Side-chain substitutions in a minibinder designed against RimM

Target, ribosome maturation factor RimM from Bacillota (possibly a single domain): MNRNNLLKILKNCEKNKEIVRIYLKYEDNYYYYIPIKINEEFFLGTEEEDFLLDGYSIRRIKDIKSAEPRDDLTSTIIKEEGLLENLIIPEIDLNSWENIFSSLSKINQNIIIEDEYNEEFWIGKIIDIKRDYILFKHFDADGIWSEEPIKIGYNIVTSITFNSRYVDVFSKYV

Starting minibinder, 70 residues: MTARQRRWLEFLIELIARRLGLSRAAVERLLDHAREHGISLSDVYFFLSATPEGERITDEEVEAFLARYR

Backbone model:
């Protein structure tokens, strides 16, 4: 799908508060989101799964292969049940990676950062924000925090997740 | 299940299993069933989260949960 058509679909779903099905360039599967904020470079949305809206994701527009509105019974039920009325809009500045991470550092919670092309996953806290990277202190599945923060370059970040029940549960046992 | 959902599920199972006293065998069954039978990340999250703090999940409870998925 070309970029202009993709942005048109995403912006229309954002305006109408519609669920969008997003296909990523590196995976054959899809995700359901309700778009919250979109620009030429970045996408912010909340994820839908089985009538639950949970967590927020930030993705690069360039990683999206295609998108289509979800026009089915699930979309109708979500609107009729008023689930969108309880949606809290996070205060994220999408103008650059530096602004995104600056906004996220104000959230007193862990976040998930992923490089999905390389199947890399980190959960933890932003320690410092630089021009081309962040310093990030993370923990593993054993619940052990890294002794030193790692450097995460902006160019590898495909997904950020925050305010999700999964972030909460991962954080509870460290 | 997407590749991301599978990674998060594996992280979830390993992180929580140690805290809730699951046997290695139960962990492996959860991972294998999630791969083979399409058990969702959400289903496993709710199953593991239903255990009150300080309590353990028994292997029998794991088998009962898995019996709902073929």
């Amino acid at each position: 799908m070309n970029r202009n058509n993709l942005l048109k679909i995403l912006k229309n779903c954002e305006k109408n508060k519609e669920i969008v099905r997003i296909y990523l360039k590196y995976e054959d599967n899809y995700y359901y989101y309700i778009p919250i904020k979109i620009n030429e470079e970045f996408f912010l949305g909340t994820e839908e799964e089985d009538f639950l809206l949970d967590g927020y994701s930030i993705r690069r527009i360039k990683d999206i292969k295609s998108a289509e509105p979800r026009d089915d019974l699930t979309s109708t039920i979500i609107k009729e049940e008023g689930l969108l009325e309880n949606l809290i809009i996070p205060e994220i500045d999408l103008n650059s990676w530096e602004n995104i991470f600056s906004s996220l550092s104000k959230i007193n919670q862990n976040i998930i950062i992923e490089d999905e092309y390389n199947e890399e996953f980190w959960i933890g806290k932003i320690i410092d924000i630089k021009r081309d990277y962040i310093l990030f202190k993370h923990f593993d599945a054993d619940g052990i925090w890294s002794e030193e923060p790692i450097k995460i370059g902006y160019n590898i970040v495909t997904s950020i997740t925050f305010n999700s029940r999964y972030v909460d549960v991962f954080s509870k046992y460290v | 299940m997407t590749a991301r959902q599978r990674r998060w599920l594996e992280f979830l199972i390993e992180l929580i299993a140690r805290r809730l006293g699951l046997s290695r065998a139960a962990v492996e069954r959860l991972l294998d069933h999630a791969r083979e039978h399409g058990i969702s990340l959400s289903d496993v999250y709710f199953f593991l989260s239903a255990t009150p703090e300080g309590e353990r999940i028994t292997d029998e409870e794991v088998e009962a949960f898995l019996a709902r998925y073929r």

The site on the target had a nonpolar center, including Ile112, Phe121, Phe139, Ala141 and the helical residues Tyr166, Val169 and Phe170, with Tyr173 at one end. Around it lay acidic residues, among them Glu47, Glu114, Glu116 and Asp142. The binder's first helix ran across this surface and presented Trp8, Phe11, Leu12 and Leu15. Its N-terminus met target Glu27, Asn29 and Tyr31, and its third helix lay against target Arg165 and Tyr166.

Nothing here was measured by experiment; all structures and binding effects are computational predictions. Each mutant was made from the best design so far, the incumbent, and compared with it.

1. The first mutant had aspartate in place of Phe11, lysine in place of Arg19, and glycine in place of both Leu41 and Phe46. Phe11 had sat among target Phe121, Ile123, Phe139 and Phe170, while the others had touched target Tyr173, Tyr166 and Leu52, respectively. Predicted binding was greatly reduced, and no reliable complex emerged. A charge in the nonpolar center and helix-weakening glycines were both plausible causes.

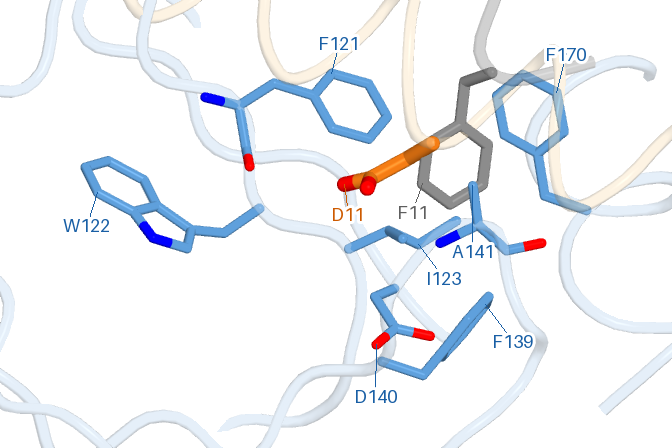
Aspartate (orange) in place of Phe11 (gray), laid onto the earlier pose, with target residues including Phe121, Phe139 and Phe170 in blue. In every panel, a dashed line is a polar contact in that particular model; the text follows the consensus of the predictions, so the two can differ.

2. Tyrosine went in place of Ala3, whose backbone had hydrogen-bonded to target Glu27, and isoleucine in place of Ser42, which had hydrogen-bonded to target Arg165 and Tyr166. The mutant ranked worse. Tyr3 kept the backbone bond and reached target Glu119, but Ile42 only grazed Arg165, and binder Arg7 lost its salt bridge to target Glu114. The lost polar contacts may have outweighed the gains.

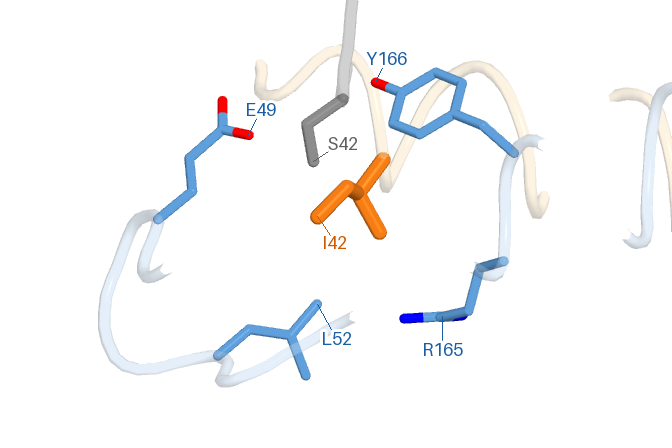
Isoleucine in place of Ser42, near target Glu49, Leu52, Arg165 and Tyr166.

3. This mutant carried tyrosine in place of Phe11, at the nonpolar center, and alanine in place of Leu15, which had rested against target Ala141, Phe170 and Tyr173. It was far less likely to bind, by the model, and could not be placed with confidence. Burying a hydroxyl may have been costly, as may removing most of the leucine side chain.

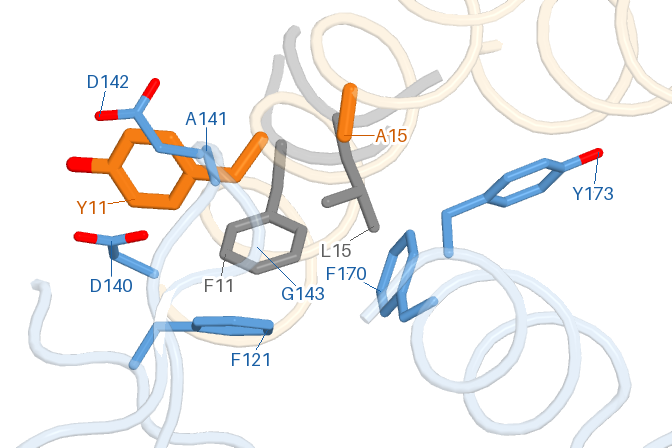
Tyrosine in place of Phe11 and alanine in place of Leu15, laid onto the earlier pose near target Phe121, Ala141, Phe170 and Tyr173.

4. The first helix received glutamine in place of Arg4, glutamate in place of Gln5, and lysine in place of both Glu14 and Arg18. Arg4 had formed salt bridges with target Glu47 and Glu114 while lying close to target Arg59. Gln5 and Glu14 had made only marginal contact, and Arg18 had bonded to target Ala141 and Asp142. The calculation strongly favored this mutant, which became the incumbent. Gln4 hydrogen-bonded to target Glu114 and Ser159, and binder Arg7 gained a salt bridge to target Glu116. Lys14 and Lys18 lay against target Ala141 and Asp142, respectively, while Glu5 had no steady partner. Relief of repulsion from Arg59 was a plausible reason, although no substitution was tested alone.

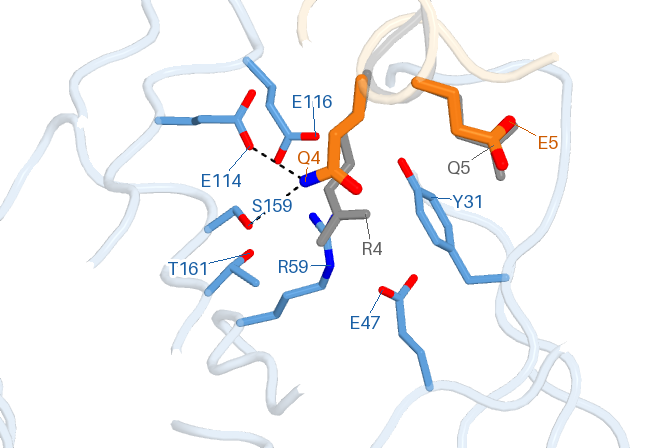
Glutamine in place of Arg4 and glutamate in place of Gln5, near target Tyr31, Glu47, Arg59, Glu114 and Ser159.

5. Threonine was put in place of Leu20, which had contacted target Tyr173, and methionine in place of Phe46, which had brushed target Arg165. The pair was expected to reduce affinity sharply. Neither new residue held a steady contact, and binder Tyr45 came away from target Tyr166, suggesting looser packing by both helices.

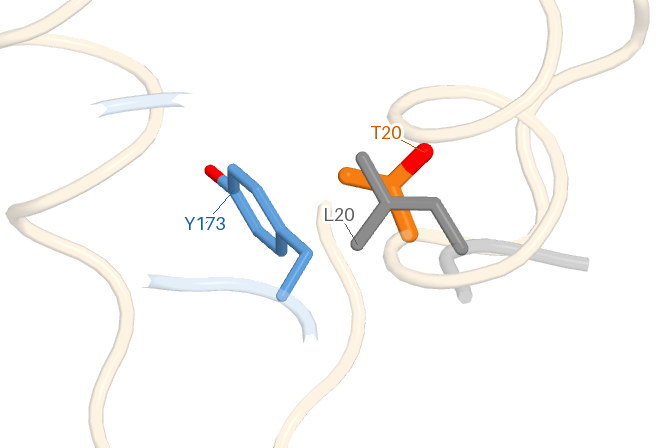
Threonine in place of Leu20, beside target Tyr173.

6. This mutant had glutamate in place of both Ala3 and Arg7, asparagine in place of Gln4, and phenylalanine in place of Leu15. On the target, Ala3 had bonded to Glu27, Gln4 to Glu114 and Ser159, and Arg7 to Glu114 and Glu116, while Leu15 had touched Ala141, Phe170 and Tyr173. It ranked far worse, with no dependable pose. Setting new negative charges against an acidic patch probably contributed.

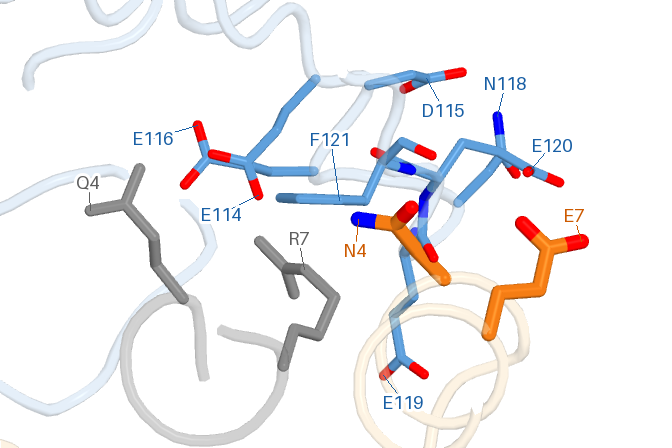
Asparagine in place of Gln4 and glutamate in place of Arg7, laid onto the earlier pose near target Glu114, Glu116 and Glu119.

7. Isoleucine stood in place of Leu15, and tryptophan in place of Arg19. Both old residues had touched target Tyr173, and the arginine had also bonded to its backbone. Predicted binding was much reduced, and the binder's position became uncertain. Isoleucine branches near the backbone and suits helices less well than leucine, while tryptophan is bulky, so either could have spoiled the fit.

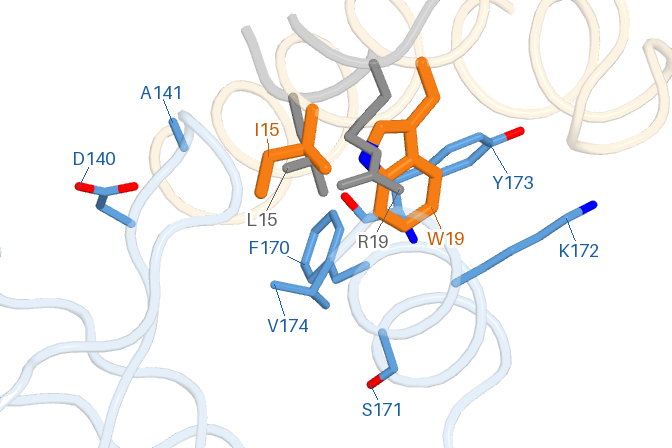
Isoleucine in place of Leu15 and tryptophan in place of Arg19, laid onto the earlier pose near target Ala141, Phe170 and Tyr173.

8. Arginine went in place of Trp8, and glutamine in place of Arg19, a partner of target Tyr173. Trp8 had nestled among target Ile112, Phe121, Thr161, Tyr166 and Phe170 and hydrogen-bonded to Glu114. The mutant was disfavored by the calculation. Arg8 formed a salt bridge with target Glu47, bonded to Thr161 and still touched Tyr166, while Gln19 touched Tyr173 without the backbone bond. The new polar contacts apparently did not repay the loss of that bond and of the ring's broad packing.

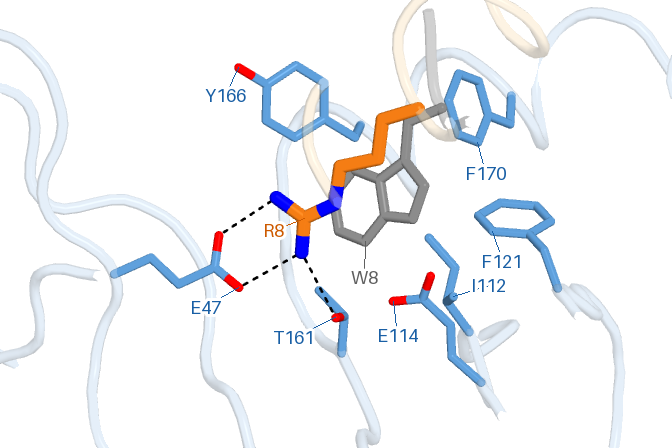
Arginine in place of Trp8, among target Glu47, Ile112, Phe121, Thr161 and Tyr166.

9. The substitutions were tyrosine in place of Arg7, aspartate in place of Phe11, glutamate in place of Lys14 and glutamine in place of Arg19. In that order, the old residues had met the target's Glu114 and Glu116, its nonpolar center, Ala141 and Tyr173. By the model, the mutant was much less likely to bind, and it had no trustworthy pose. Losing aromatic packing while growing more negative beside an acidic site was a likely explanation.

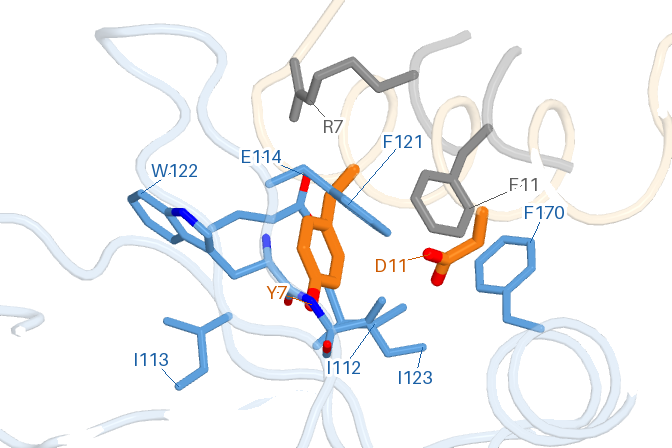
Aspartate in place of Phe11 and tyrosine in place of Arg7, laid onto the earlier pose near target Glu114, Phe121, Ile123 and Phe170.

10. Phenylalanine was put in place of Lys14, which had leaned on target Ala141, and aspartate in place of Ser42, which had lightly touched target Glu49, Arg165 and Tyr166. This mutant ranked far worse. No reliable complex was available to explain why, though repulsion between binder Asp42 and target Glu49 was one possibility.

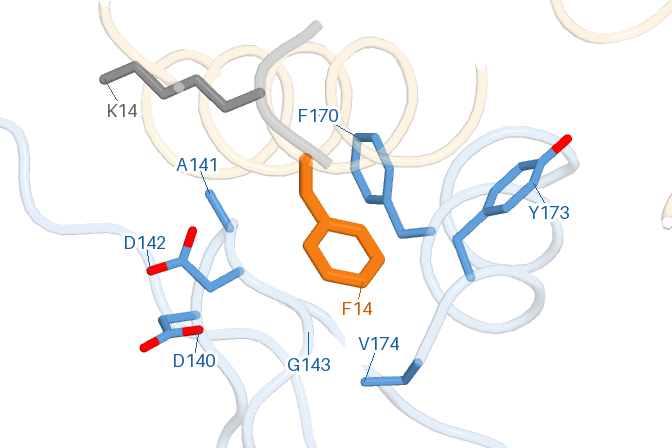
Phenylalanine in place of Lys14, laid onto the earlier pose near target Asp140, Ala141 and Asp142.

11. Histidine went in place of both Arg19 and Leu20, which had lain against target Tyr173 toward the end of the first helix. Predicted binding was improved, and this mutant became the incumbent. His19 stayed against Tyr173 but lacked the arginine's backbone bond, His20 made a new hydrogen bond to that tyrosine, and binder Leu48 gained contact with target Val169. Compact polar rings may have suited this end of the site, though their separate shares were unknown.

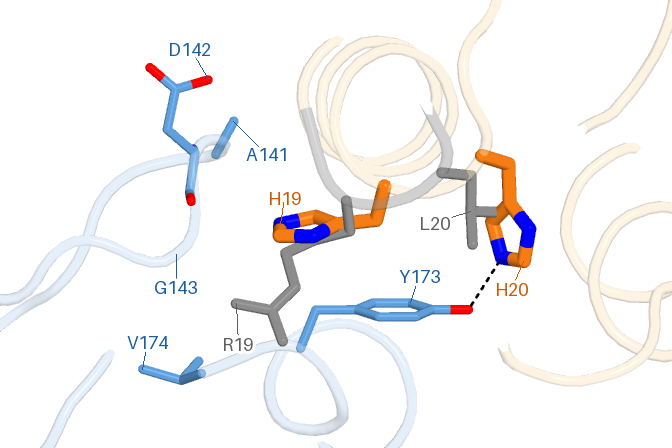
Histidine in place of both Arg19 and Leu20, near target Tyr173 and Val174.

12. This mutant carried arginine in place of Gln4, His19 and Phe46, and tyrosine in place of His20. Gln4 had bonded to target Glu114 and Ser159, both histidines had engaged target Tyr173, and Phe46 had rested on target Arg165. The calculation strongly disfavored it. Arg4 regained its salt bridge to target Glu47 but again lay near Arg59, Tyr20 touched Tyr173 without a hydrogen bond, and Arg46 found no steady partner. Binder Arg7 also lost target Glu116. The result fitted the repulsion proposed for mutant 4 without isolating it.

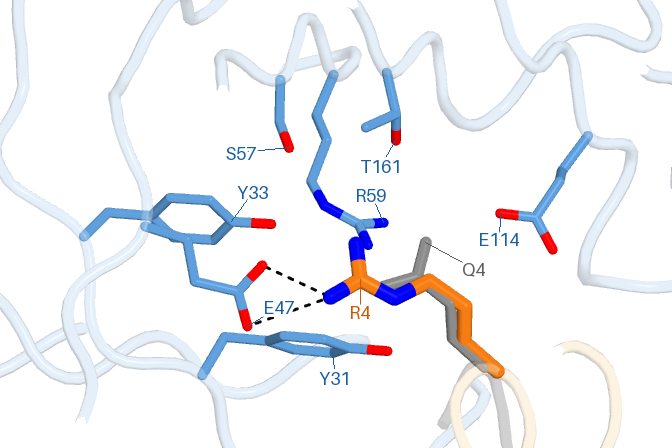
Arginine in place of Gln4, near target Tyr31, Glu47, Arg59 and Glu114.

13. Glycine stood in place of Phe11, aspartate in place of Leu15, tryptophan in place of Phe46 and valine in place of Leu48. The first two positions had covered target Phe170 and its neighbors, and the others had touched target Arg165 and Val169. The set was expected to reduce affinity greatly, and it gave no credible pose. Stripping nonpolar side chains from the first helix probably did much of the harm.

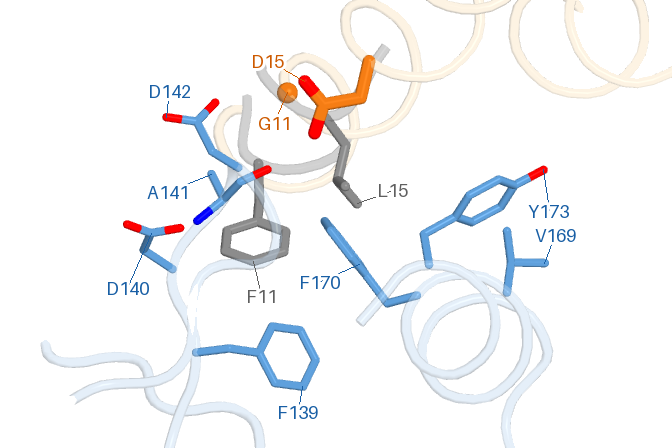
Glycine in place of Phe11 and aspartate in place of Leu15, near target Phe139, Ala141, Phe170 and Tyr173.

14. The binder received glutamine in place of Met1, methionine in place of Arg7, histidine in place of Phe11 and valine in place of Leu48. Met1 had bonded through its backbone to target Asn29, Arg7 had paired with target Glu114 and Glu116, and Phe11 and Leu48 had met the nonpolar center. The mutant ranked far worse, and its placement was unresolved. Methionine could not form salt bridges, and histidine was probably too polar to replace phenylalanine.

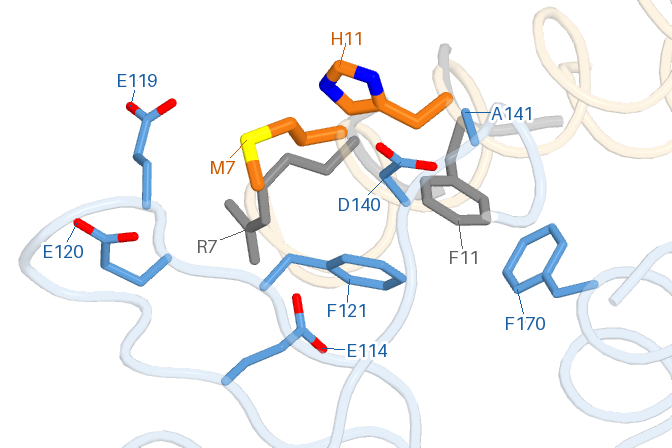
Histidine in place of Phe11 and methionine in place of Arg7, laid onto the earlier pose near target Glu114, Glu119, Phe121 and Phe170.

15. Aspartate in place of Phe11 was combined with methionine in place of Leu41. Phe11 had contacted the rings of target Phe121, Phe139 and Phe170, and Leu41 that of target Tyr166. Predicted binding was severely reduced, with no convincing complex. As in mutants 1 and 9, a carboxylate among aromatic rings was the chief suspect, although it never appeared alone.

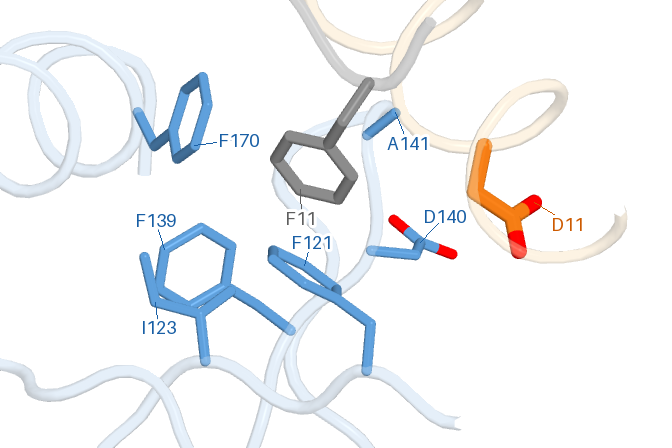
Aspartate in place of Phe11, laid onto the earlier pose among target Phe121, Ile123, Phe139 and Phe170.

16. Aspartate went in place of Met1, whose backbone had bonded to target Asn29, and valine in place of Leu41, which had touched target Tyr166. The model judged this mutant far less likely to bind. Asp1 kept the bond, but Val41 made no lasting contact. Binder Tyr45 and Leu48 parted from target Tyr166 and Val169, and binder His20 lost its hydrogen bond. The shorter valine may have unsettled the third helix, although the added negative charge could also have mattered.

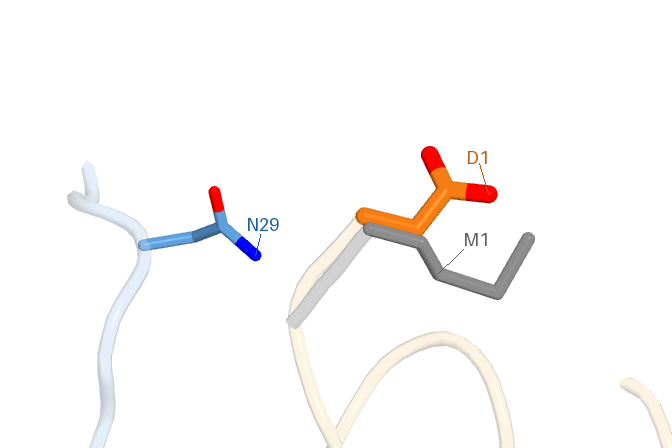
Aspartate in place of Met1, beside target Asn29.

17. Tryptophan was put in place of Thr2, which had fitted against target Glu27, Asn29 and Tyr31, and leucine in place of His19, beside target Tyr173. The mutant was heavily disfavored by the calculation. Leu19 still touched Tyr173, but Trp2 lay on target Asn29 and Tyr30, and the binder shifted. Its Met1, Ala3 and Gln4 lost hydrogen bonds to target Asn29, Glu27 and Ser159, suggesting that the large ring had displaced the N-terminus.

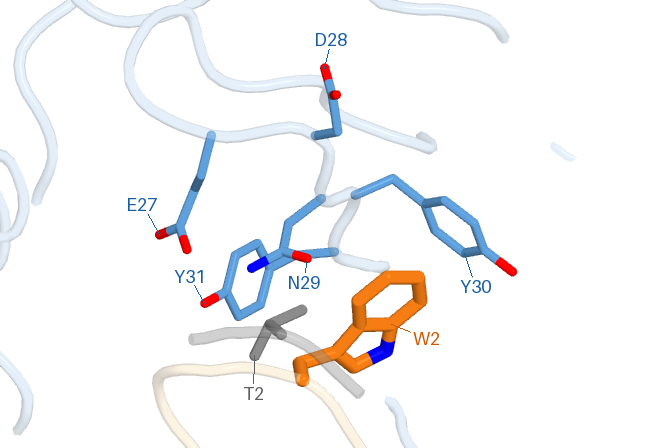
Tryptophan in place of Thr2, near target Glu27, Asn29, Tyr30 and Tyr31.

The best design overall was mutant 11: MTAQERRWLEFLIKLIAKHHGLSRAAVERLLDHAREHGISLSDVYFFLSATPEGERITDEEVEAFLARYR

It carried Gln4, Glu5, Lys14 and Lys18 from mutant 4, together with His19 and His20. It ranked far better than the start, and its interface was predicted with confidence.

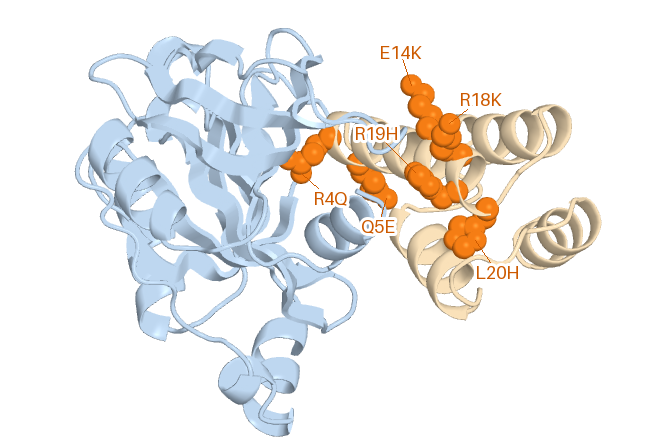
The final complex, with the target in pale blue, the binder in pale orange and side chains that differ from the start as orange spheres.

The predictions favored a binder whose first helix covered the target's nonpolar center with aromatic residues at positions 8 and 11 and leucines at 12 and 15. Around that core, they favored a small Thr2 against target Glu27, Asn29 and Tyr31, a neutral hydrogen-bonding Gln4 near target Glu114 and Ser159, a positive Arg7 facing target Glu114 and Glu116, and histidines at 19 and 20 beside target Tyr173. On the binder's third helix, the preferred design set a small polar Ser42 and the larger Leu41, Tyr45, Phe46 and Leu48 against target Arg165, Tyr166 and Val169.

The calculations disfavored mutants that put polar or smaller residues in the core, added acids facing the target's acids, returned arginine to position 4, shortened Leu41 or added bulk at position 2. Because every mutant combined substitutions, these preferences for individual positions remained inferences.